Interviewer: The target is a hemagglutinin from Enterobacterales: MDPLGLSFIDIIGDAAQTTGKKYQGAEIYKITSKVKIGDATFKNGDYFYLDNLHKDHYETFSALDKSKGVFNLDGSYNERKSGKAAKRKGPGC

The starting nanobody, numbered sequentially like the target, is: QVQLQESGGGLVQAGGSLRLSCAASEHISDIFMMGWFRQAPGKEREFVAAILWRIGRTYYADSVKGRFTISRDNAKRTQYLQMSSLKPEDTAVYYCAAALRYRPGSLDELFQYWGQGTQVTVSS

The two are predicted to dock like this:
């Protein structure tokens, strides 16, 4: 739990911008500045989107479409979903 | 390692003002958040204020809202705590804290690095 009420988006801040592209209805955001969350480091070219089905987690990817894990809305790492996501390529951006 | 150097503490009369500064060592490039905690004798350390470094969003403990202002100078890797309308109960050692990455946890677990503290004494 985050006592400051930080969300994944708050943590990202201005380090990402919308791409104007969508994947299955979800807006795709591209990382433009380095930001560190848990053990992950996101850098220029990485991207993410909010899962459109449940809207309760973010899917993140490297610029080469490798999963960088699943993050809950509060910015915490979702270990269970990340394990499944690690075996899938991203949608390409 | 990250080194934090506080300055600006001292003795001030109630109703007065004081400005604390804390600089992070020059080799630190990716500050996520900085903040201030304080500890009075015999009490647990308590949160005072924090600032998200990249976007400048600020957070305050209820006891200091409206009286204290946290700010940062990114170029100098320095945060500031402007304290106004000081009260005797603000007397404490004030600690600079910093985080280079987000990690969820309790308030003090959000911060990975700590300064040695600077004394603030508010007399009536």
């Amino acid at each position: 739990m985050d006592p400051l009420g930080l969300s994944f988006i708050d943590i990202i801040g201005d380090a990402a911008q919308t791409t104007g592209k969508k994947y299955q209805g979800a807006e795709i955001y591209k990382i433009t500045s380095k930001v560190k969350i848990g053990d992950a480091t996101f850098k220029n070219g990485d991207y993410f989107y909010l899962d459109n089905l449940h809207k309760d987690h973010y899917e993140t990817f490297s610029a080469l479409d490798k999963s960088k894990g699943v993050f809950n809305l509060d910015g915490s790492y979702n270990e269970r979903k990340s394990g499944k996501a690690a075996k899938r390529k991203g949608p390409g951006c | 390692q990250v080194q934090l150097q506080e300055s600006g503490g001292g003795l001030v009369q109630a109703g007065g003002s004081l400005r604390l500064s804390c600089a992070a060592s020059e080799h630190i490039s990716d500050i996520f958040m900085m903040g201030w905690f304080r500890q009075a004798p015999g009490k647990e350390r308590e949160f005072v204020a924090a600032i998200l470094w990249r976007i400048g969003r600020t957070y305050y403990a209820d006891s200091v809202k409206g009286r204290f202002t946290i700010s940062r100078d990114n170029a100098k890797r320095t945060q500031y705590l402007q304290m106004s309308s000081l009260k005797p109960e603000d007397t404490a050692v004030y600690y600079c804290a910093a985080a280079l990455r987000y990690r969820p946890g309790s308030l003090d677990e959000l911060f990975q690095y700590w300064g040695q503290g600077t004394q603030v004494t508010v007399s009536s």

Designer: Every structure and binding outcome here is computed, and none is measured.

Interviewer: The first trial makes M33H in CDR1, with Y102D and P104Y in CDR3. Would you call the result a stronger or weaker binder?

Designer: Predicted weaker, with no reliable pose. Binder M33 rests against target L4, while P104 only grazes target S76. Binder Y102 lies against target D2, L6, I11 and G75 and pairs its backbone with K36 and G38. Aspartate probably suits that partly greasy, partly acidic site poorly, though the changes aren't separated.

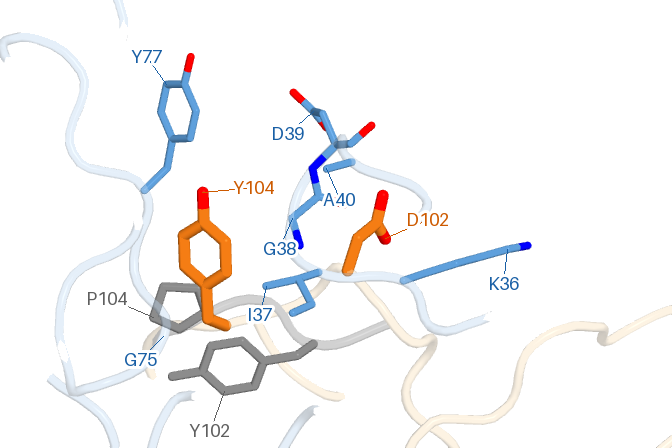
Y102D and P104Y laid onto the earlier pose near target K36, G38 and G75, with old side chains gray, new ones orange and target residues blue. Only one of the repeated predictions is pictured each time, with dashes for its possible hydrogen bonds; the text follows the consensus of the predictions, so the two can differ.

Interviewer: Would the CDR3 variant G105E be a stronger or weaker candidate?

Designer: Neither; it seems equivalent in the prediction. Glycine skims target M1 to P3, whereas glutamate reaches target S76 and hydrogen-bonds to the Y77 backbone. But binder Y102 loses its backbone bond to target K36, and binder L107 leaves target L4. Gains and losses may cancel, and the starting design stays.

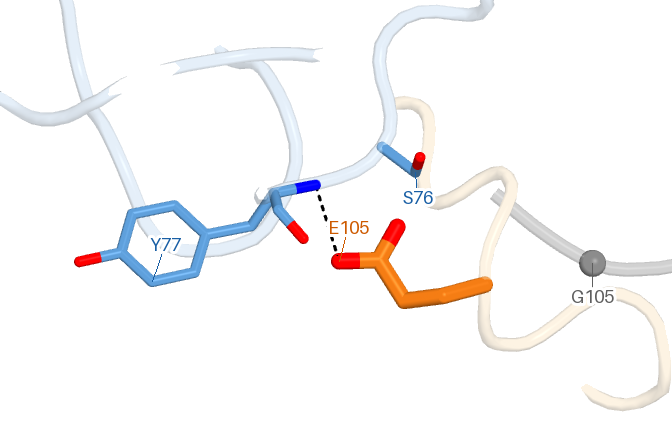
G105E beside target S76 and Y77, with the old binder laid onto the new pose.

Interviewer: Good or bad for binding: F32W in CDR1, with R101Q and S106Y in CDR3?

Designer: Predicted bad, and the pose is uncertain. Binder F32 sits against target L6 and I11, where tryptophan may be too large. Glutamine would remove the like-charge pairing of binder R101 with target K36, and tyrosine adds bulk at S106, near target P3. Any of them could be responsible.

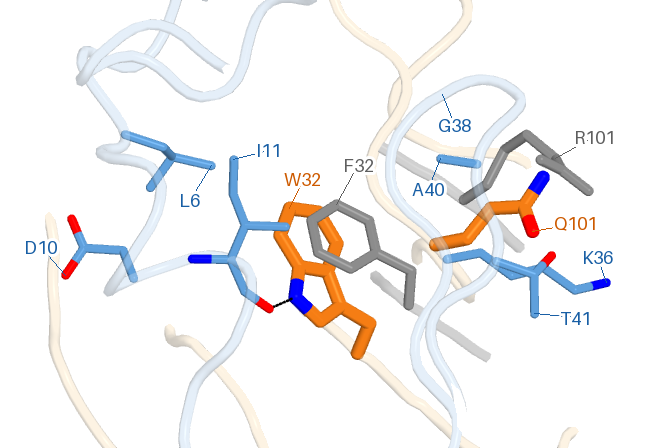
R101Q and F32W near target L6, I11, K36 and G38.

Interviewer: With S29D in CDR1, plus P104Y and L110K in CDR3, is the binder stronger or weaker?

Designer: Predicted stronger, and it becomes the best design so far. Unlike proline, binder Y104 covers target M1, D2, D74 and S76, hydrogen-bonding to D74 and the M1 backbone. Binder K110 keeps leucine's contact with target L4, adds P3 and forms a salt bridge with D2. Position 29 makes no lasting contact either way. The CDR3 changes plausibly help by engaging this acidic patch, though neither is isolated.

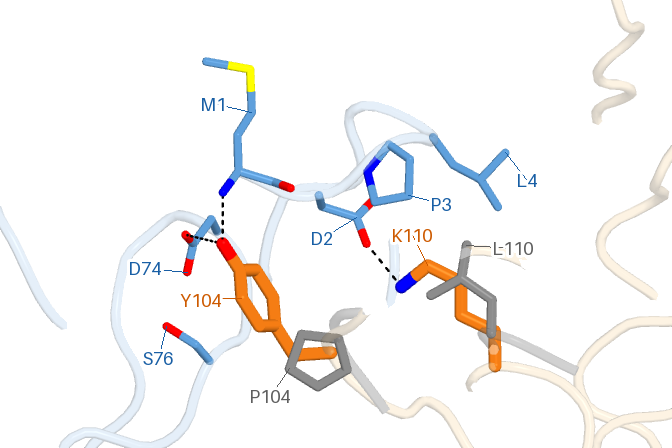
L110K and P104Y with target M1 to L4, D74 and S76.

Interviewer: Would R54W in CDR2 with G105N in CDR3 make a stronger or weaker candidate?

Designer: Much weaker, it seems, with no dependable predicted pose. Binder R54 forms a salt bridge with target D14 and hydrogen-bonds to S33. Tryptophan cannot supply that charge. Asparagine may also constrain the loop at G105, near target D2 and P3.

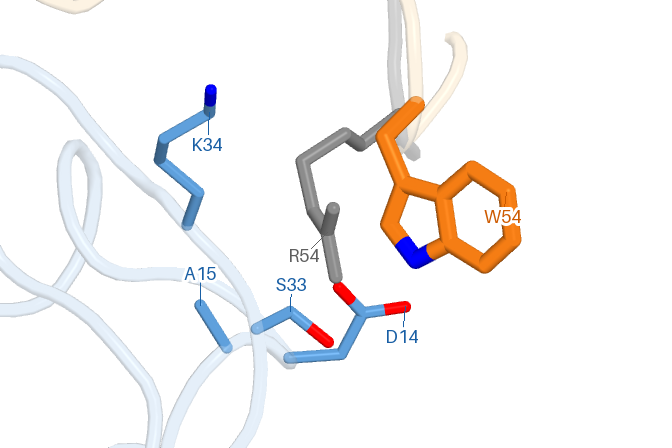
R54W laid onto the earlier pose near target D14, A15, S33 and K34.

Interviewer: Good or bad: I55H in CDR2, with Y104M and S106I in CDR3?

Designer: Very bad, by prediction, and no pose is trustworthy. Binder I55 and S106 only brush target D14 and P3, respectively. The likelier cost is at binder 104, where methionine lacks tyrosine's ring and hydrogen-bonding hydroxyl.

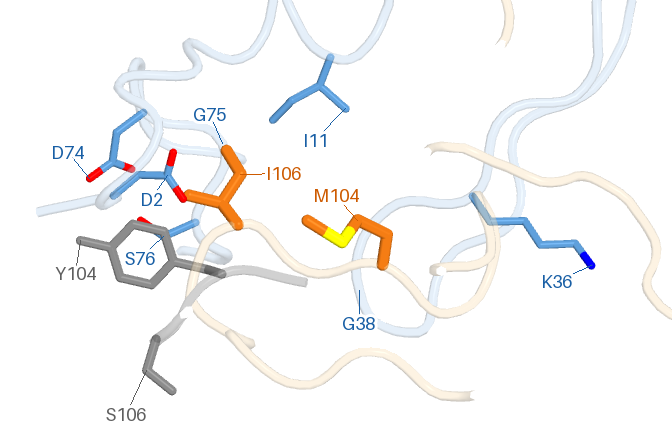
Y104M and S106I laid onto the earlier pose near target D2, D74 and S76.

Interviewer: If Y104N alone is made, is the result stronger or weaker?

Designer: Predicted weaker, without a settled pose. Asparagine can hydrogen-bond, but is probably too short to span target M1, D2, D74 and S76. This single change suggests that polarity alone cannot replace the tyrosine.

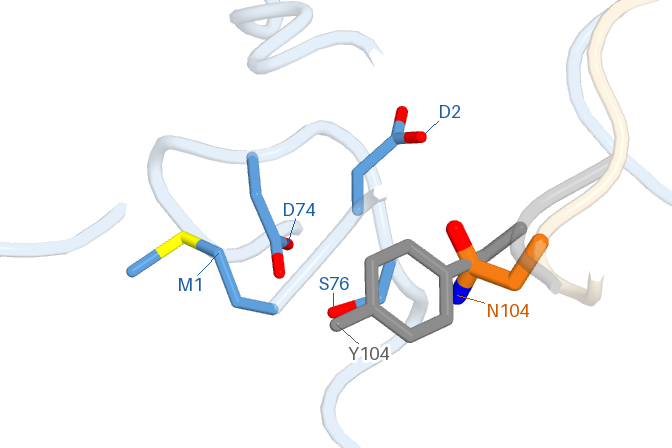
Y104N near target M1, D2, D74 and S76.

Interviewer: Would combining F32W, R54I and G105S give a stronger or weaker candidate?

Designer: Far weaker, the prediction suggests, with the pose unresolved. Isoleucine gives up binder R54's salt bridge to target D14, and tryptophan may crowd target I11. Serine adds a side chain near target D2 and P3, with unknown effect.

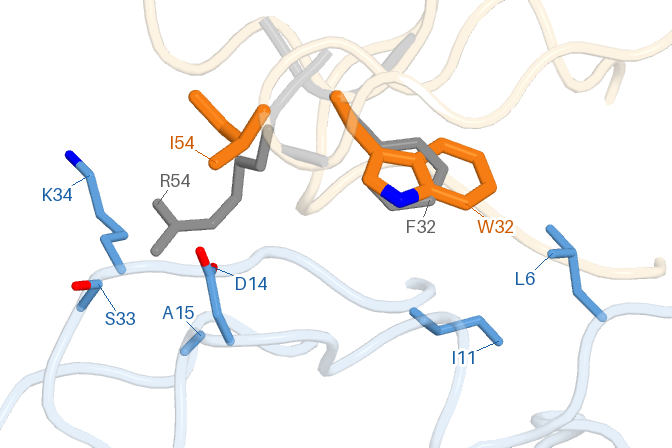
R54I and F32W laid onto the earlier pose near target I11, D14 and S33.

Interviewer: Good or bad: I28T in CDR1 with L100F in CDR3?

Designer: Predicted good, so both are carried forward. Binder T28 grazes target K34, where isoleucine had no regular contact, and F100 skims target K36 just as leucine did. The clearer gain is indirect: binder D29 now lies against target K36 and forms a salt bridge with it, perhaps because CDR1 settles differently.

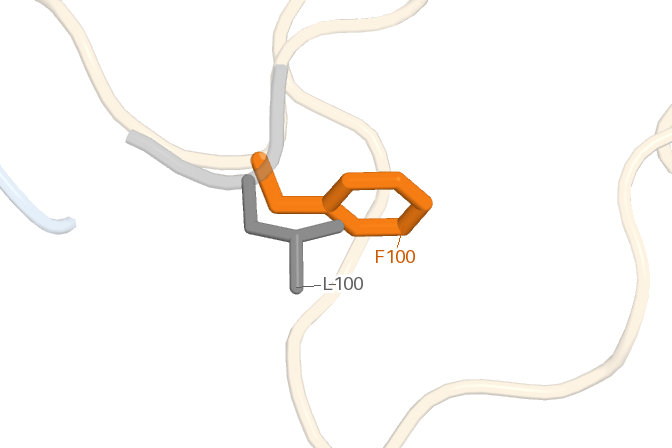
L100F, with no target residue close enough to be drawn.

Interviewer: With D29P and K110R, would you call the binder stronger or weaker?

Designer: Much weaker in the prediction, which finds no convincing pose. Proline removes binder D29's salt bridges to target K34 and K36 and restricts the backbone. Arginine keeps the positive charge facing target D2, so I suspect the proline more, although arginine's broader tip might fit poorly.

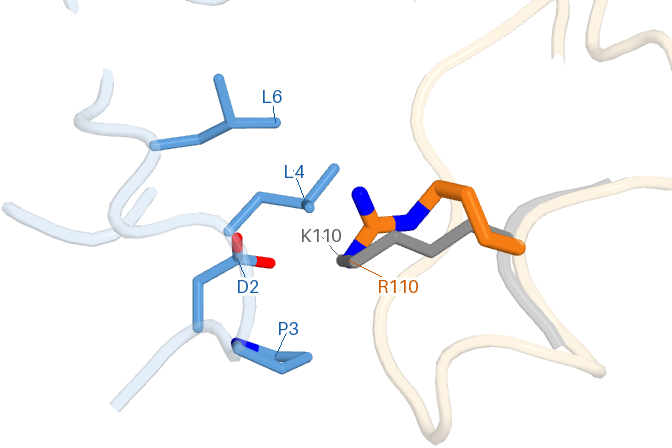
K110R laid onto the earlier pose near target D2, P3, L4 and L6.

Interviewer: Would R101P with K110S be a stronger or weaker candidate?

Designer: Far weaker, it seems, with no firm predicted pose. Binder R101 lies along target K36 and hydrogen-bonds to the G38 backbone, and proline could distort this stretch of CDR3. Serine has neither binder K110's charge for target D2 nor its reach across P3 and L4.

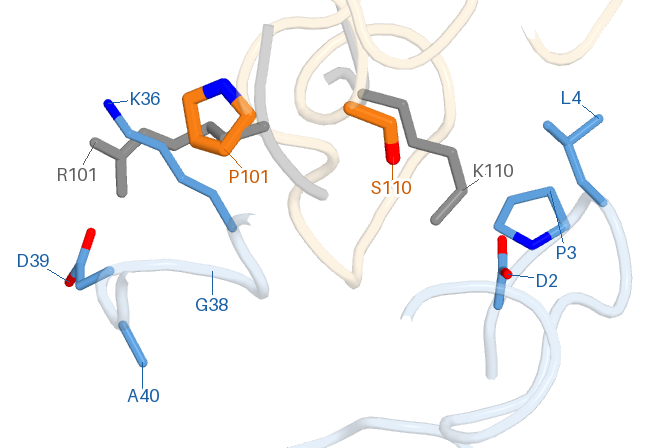
R101P and K110S near target D2, P3, L4, K36 and G38.

Interviewer: Good or bad: I31L in CDR1, with L107V and D108E in CDR3?

Designer: Predicted good, and this is now the best design so far. Binder V107 touches target P3 and L4 as leucine did, while positions 31 and 108 stay off the target. Binder Y104 regains a hydrogen bond to target D74 that comes and goes between models. The contacts explain little beyond that.

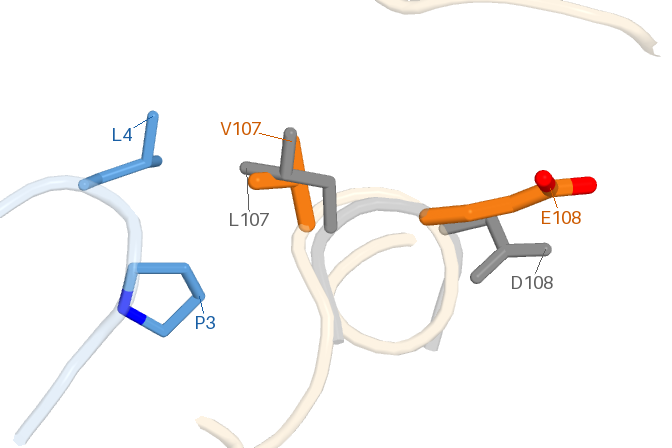
L107V and D108E near target P3 and L4.

Interviewer: If F32L, the CDR2 change R57K and K110E are made, is the result stronger or weaker?

Designer: Predicted far weaker. Binder L32 still meets target I11, and K57 preserves the salt bridge to target D10. But binder E110 loses target D2, P3 and L4, plausibly repelled by D2. Binder D29 also loses its salt bridges, although its neighbor D30 picks up target K34.

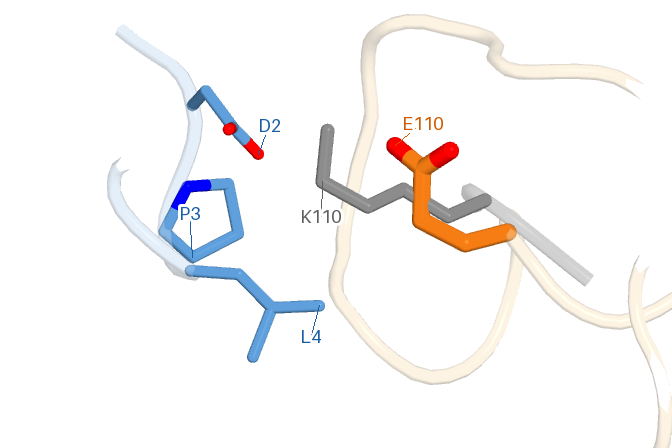
K110E near target D2, P3 and L4.

Interviewer: Would Y59H in CDR2, with Y102M and S106R, make a stronger or weaker candidate?

Designer: Much weaker, it appears, and the predicted pose is unreliable. Binder Y59 covers target L4 and L6, which may suit a smaller, more polar histidine less. Methionine removes binder Y102's ring from target L6, I11 and I37, along with its hydroxyl. Arginine's effect near target P3 is unclear.

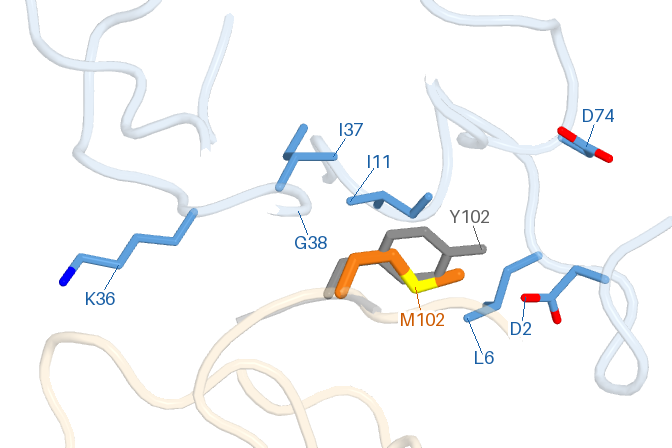
Y102M laid onto the earlier pose near target D2, L6, I11, I37 and D74.

Interviewer: Good or bad: R54Y with Y102F?

Designer: Predicted very bad. Binder Y54 lets go of target D14 and A15. Binder F102 retains the ring contacts and backbone pairing but, lacking a hydroxyl, loses the hydrogen bonds to target D2 and the D74 backbone. These polar links seem to matter, though the two losses can't be weighed separately.

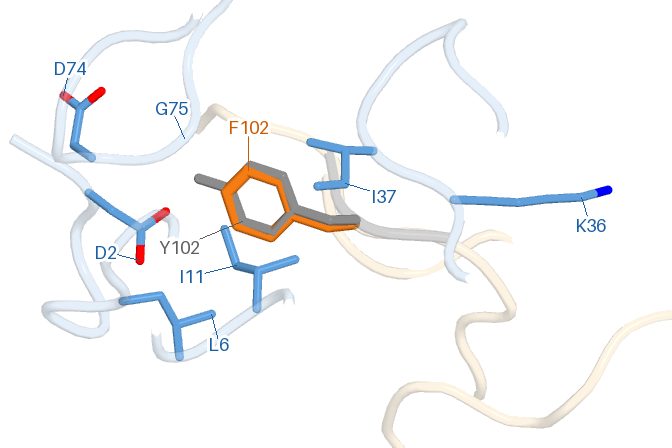
Y102F among target D2, L6, I11, I37 and D74.

Interviewer: With F32V alone, would you call the binder stronger or weaker?

Designer: Predicted stronger, and the change is kept. Phenylalanine presses on target I11, while valine only brushes I11 and K36. Yet binder M33 and K110 now reach target L6, and binder I55 reaches target D10, although Y104's bond to target D74 drops out. A smaller side chain may let its neighbors sit closer.

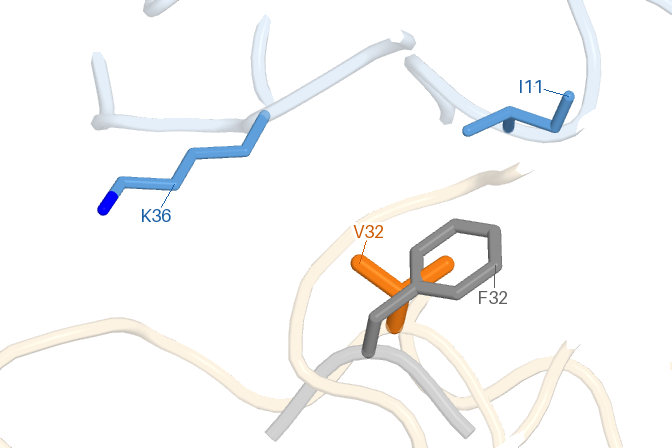
F32V near target I11 and K36.

Interviewer: Would D29P, R57A and G105S together be a stronger or weaker candidate?

Designer: Far weaker, by prediction, with no credible pose. Proline and alanine cannot make the salt bridges from binder D29 to target K34 and K36, or from binder R57 to target D10. That probably matters more than serine at the lightly touching position 105.

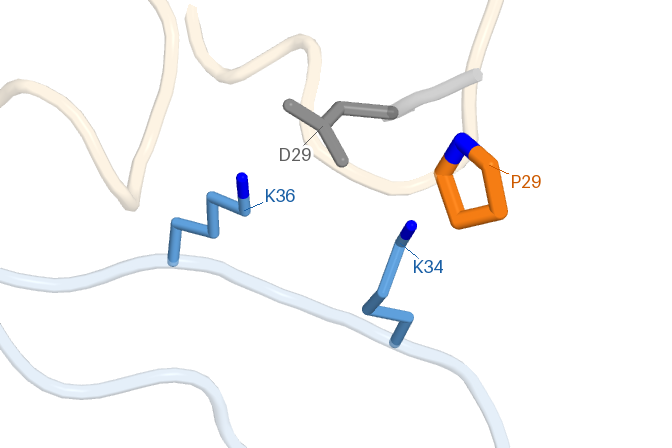
D29P laid onto the earlier pose near target K34 and K36.

Interviewer: Good or bad: L52V in CDR2, with R101L and Y104G?

Designer: Very bad in the prediction, and the pose is in doubt. Valine shortens binder L52, which touches target L6 and D10. Leucine removes binder R101's polar tip near target G38. Glycine strips away the Y104 ring, a likely cost given the Y104N result.

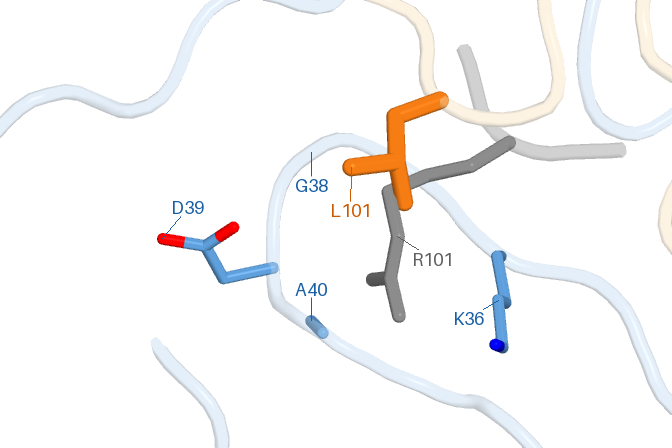
R101L near target K36, G38, D39 and A40.

Interviewer: If R101T and S106W are made, is the result stronger or weaker?

Designer: Predicted weaker. Binder T101 still touches target K36 and G38 and ends the like-charge pairing, but loses the hydrogen bond to the G38 backbone. Binder W106 finds no lasting contact, where serine grazed target P3, and binder V107 loses P3 too. Either change could outweigh the reduced repulsion.

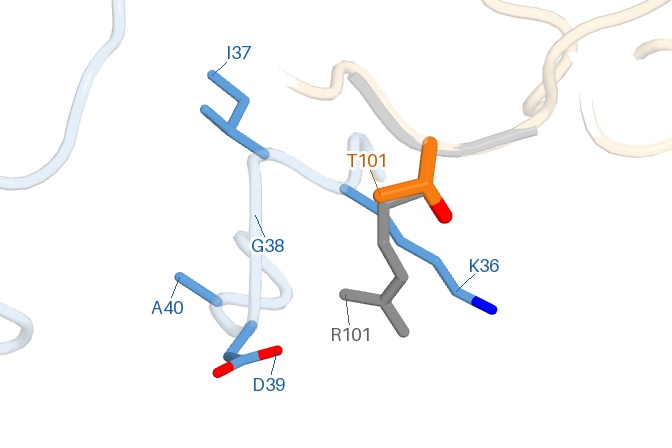
R101T beside target K36 to A40.

Interviewer: Which design is best overall?

Designer: The one carrying I28T, S29D, I31L, F32V, L100F, P104Y, L107V, D108E and L110K. It is predicted to bind far better than the start, with a confidently modelled interface: QVQLQESGGGLVQAGGSLRLSCAASEHTDDLVMMGWFRQAPGKEREFVAAILWRIGRTYYADSVKGRFTISRDNAKRTQYLQMSSLKPEDTAVYYCAAAFRYRYGSVEEKFQYWGQGTQVTVSS

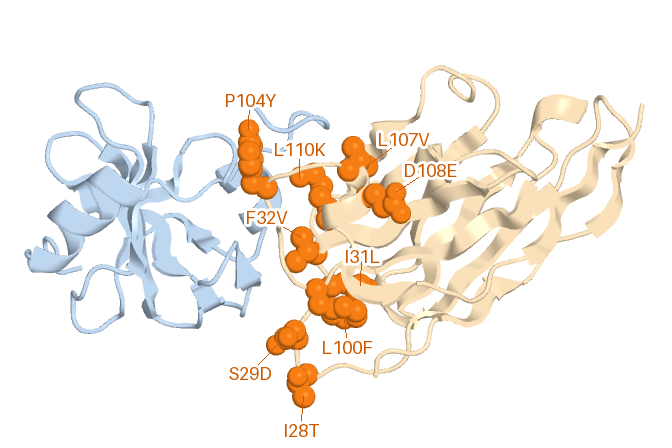
The whole final complex, with the target pale blue, the binder pale orange and side chains differing from the start as orange spheres.

Interviewer: What does this target want from a binder?

Designer: The predictions favor tyrosines at binder 102 and 104. The first joins a hydrophobic patch to polar partners and pairs its backbone with target K36 and G38; the second spans target M1, D2, D74 and S76. Around them, binder M33, L52, Y59 and V107 offer nonpolar surface to target P3, L4 and L6, with a small valine at binder 32.

They also favor matched charges: binder K110 to target D2, R54 to D14, R57 to D10, and an acidic binder D29 to target K34 and K36. Binder R101 seems worth keeping despite the nearby target lysine.

The predictions argue against removing or reversing those charges, replacing either key tyrosine, placing proline at binder 29 or 101, and adding bulk at 32 or 106. Most of these warnings come from combined changes, so they are less certain than the lessons of Y104N and F32V.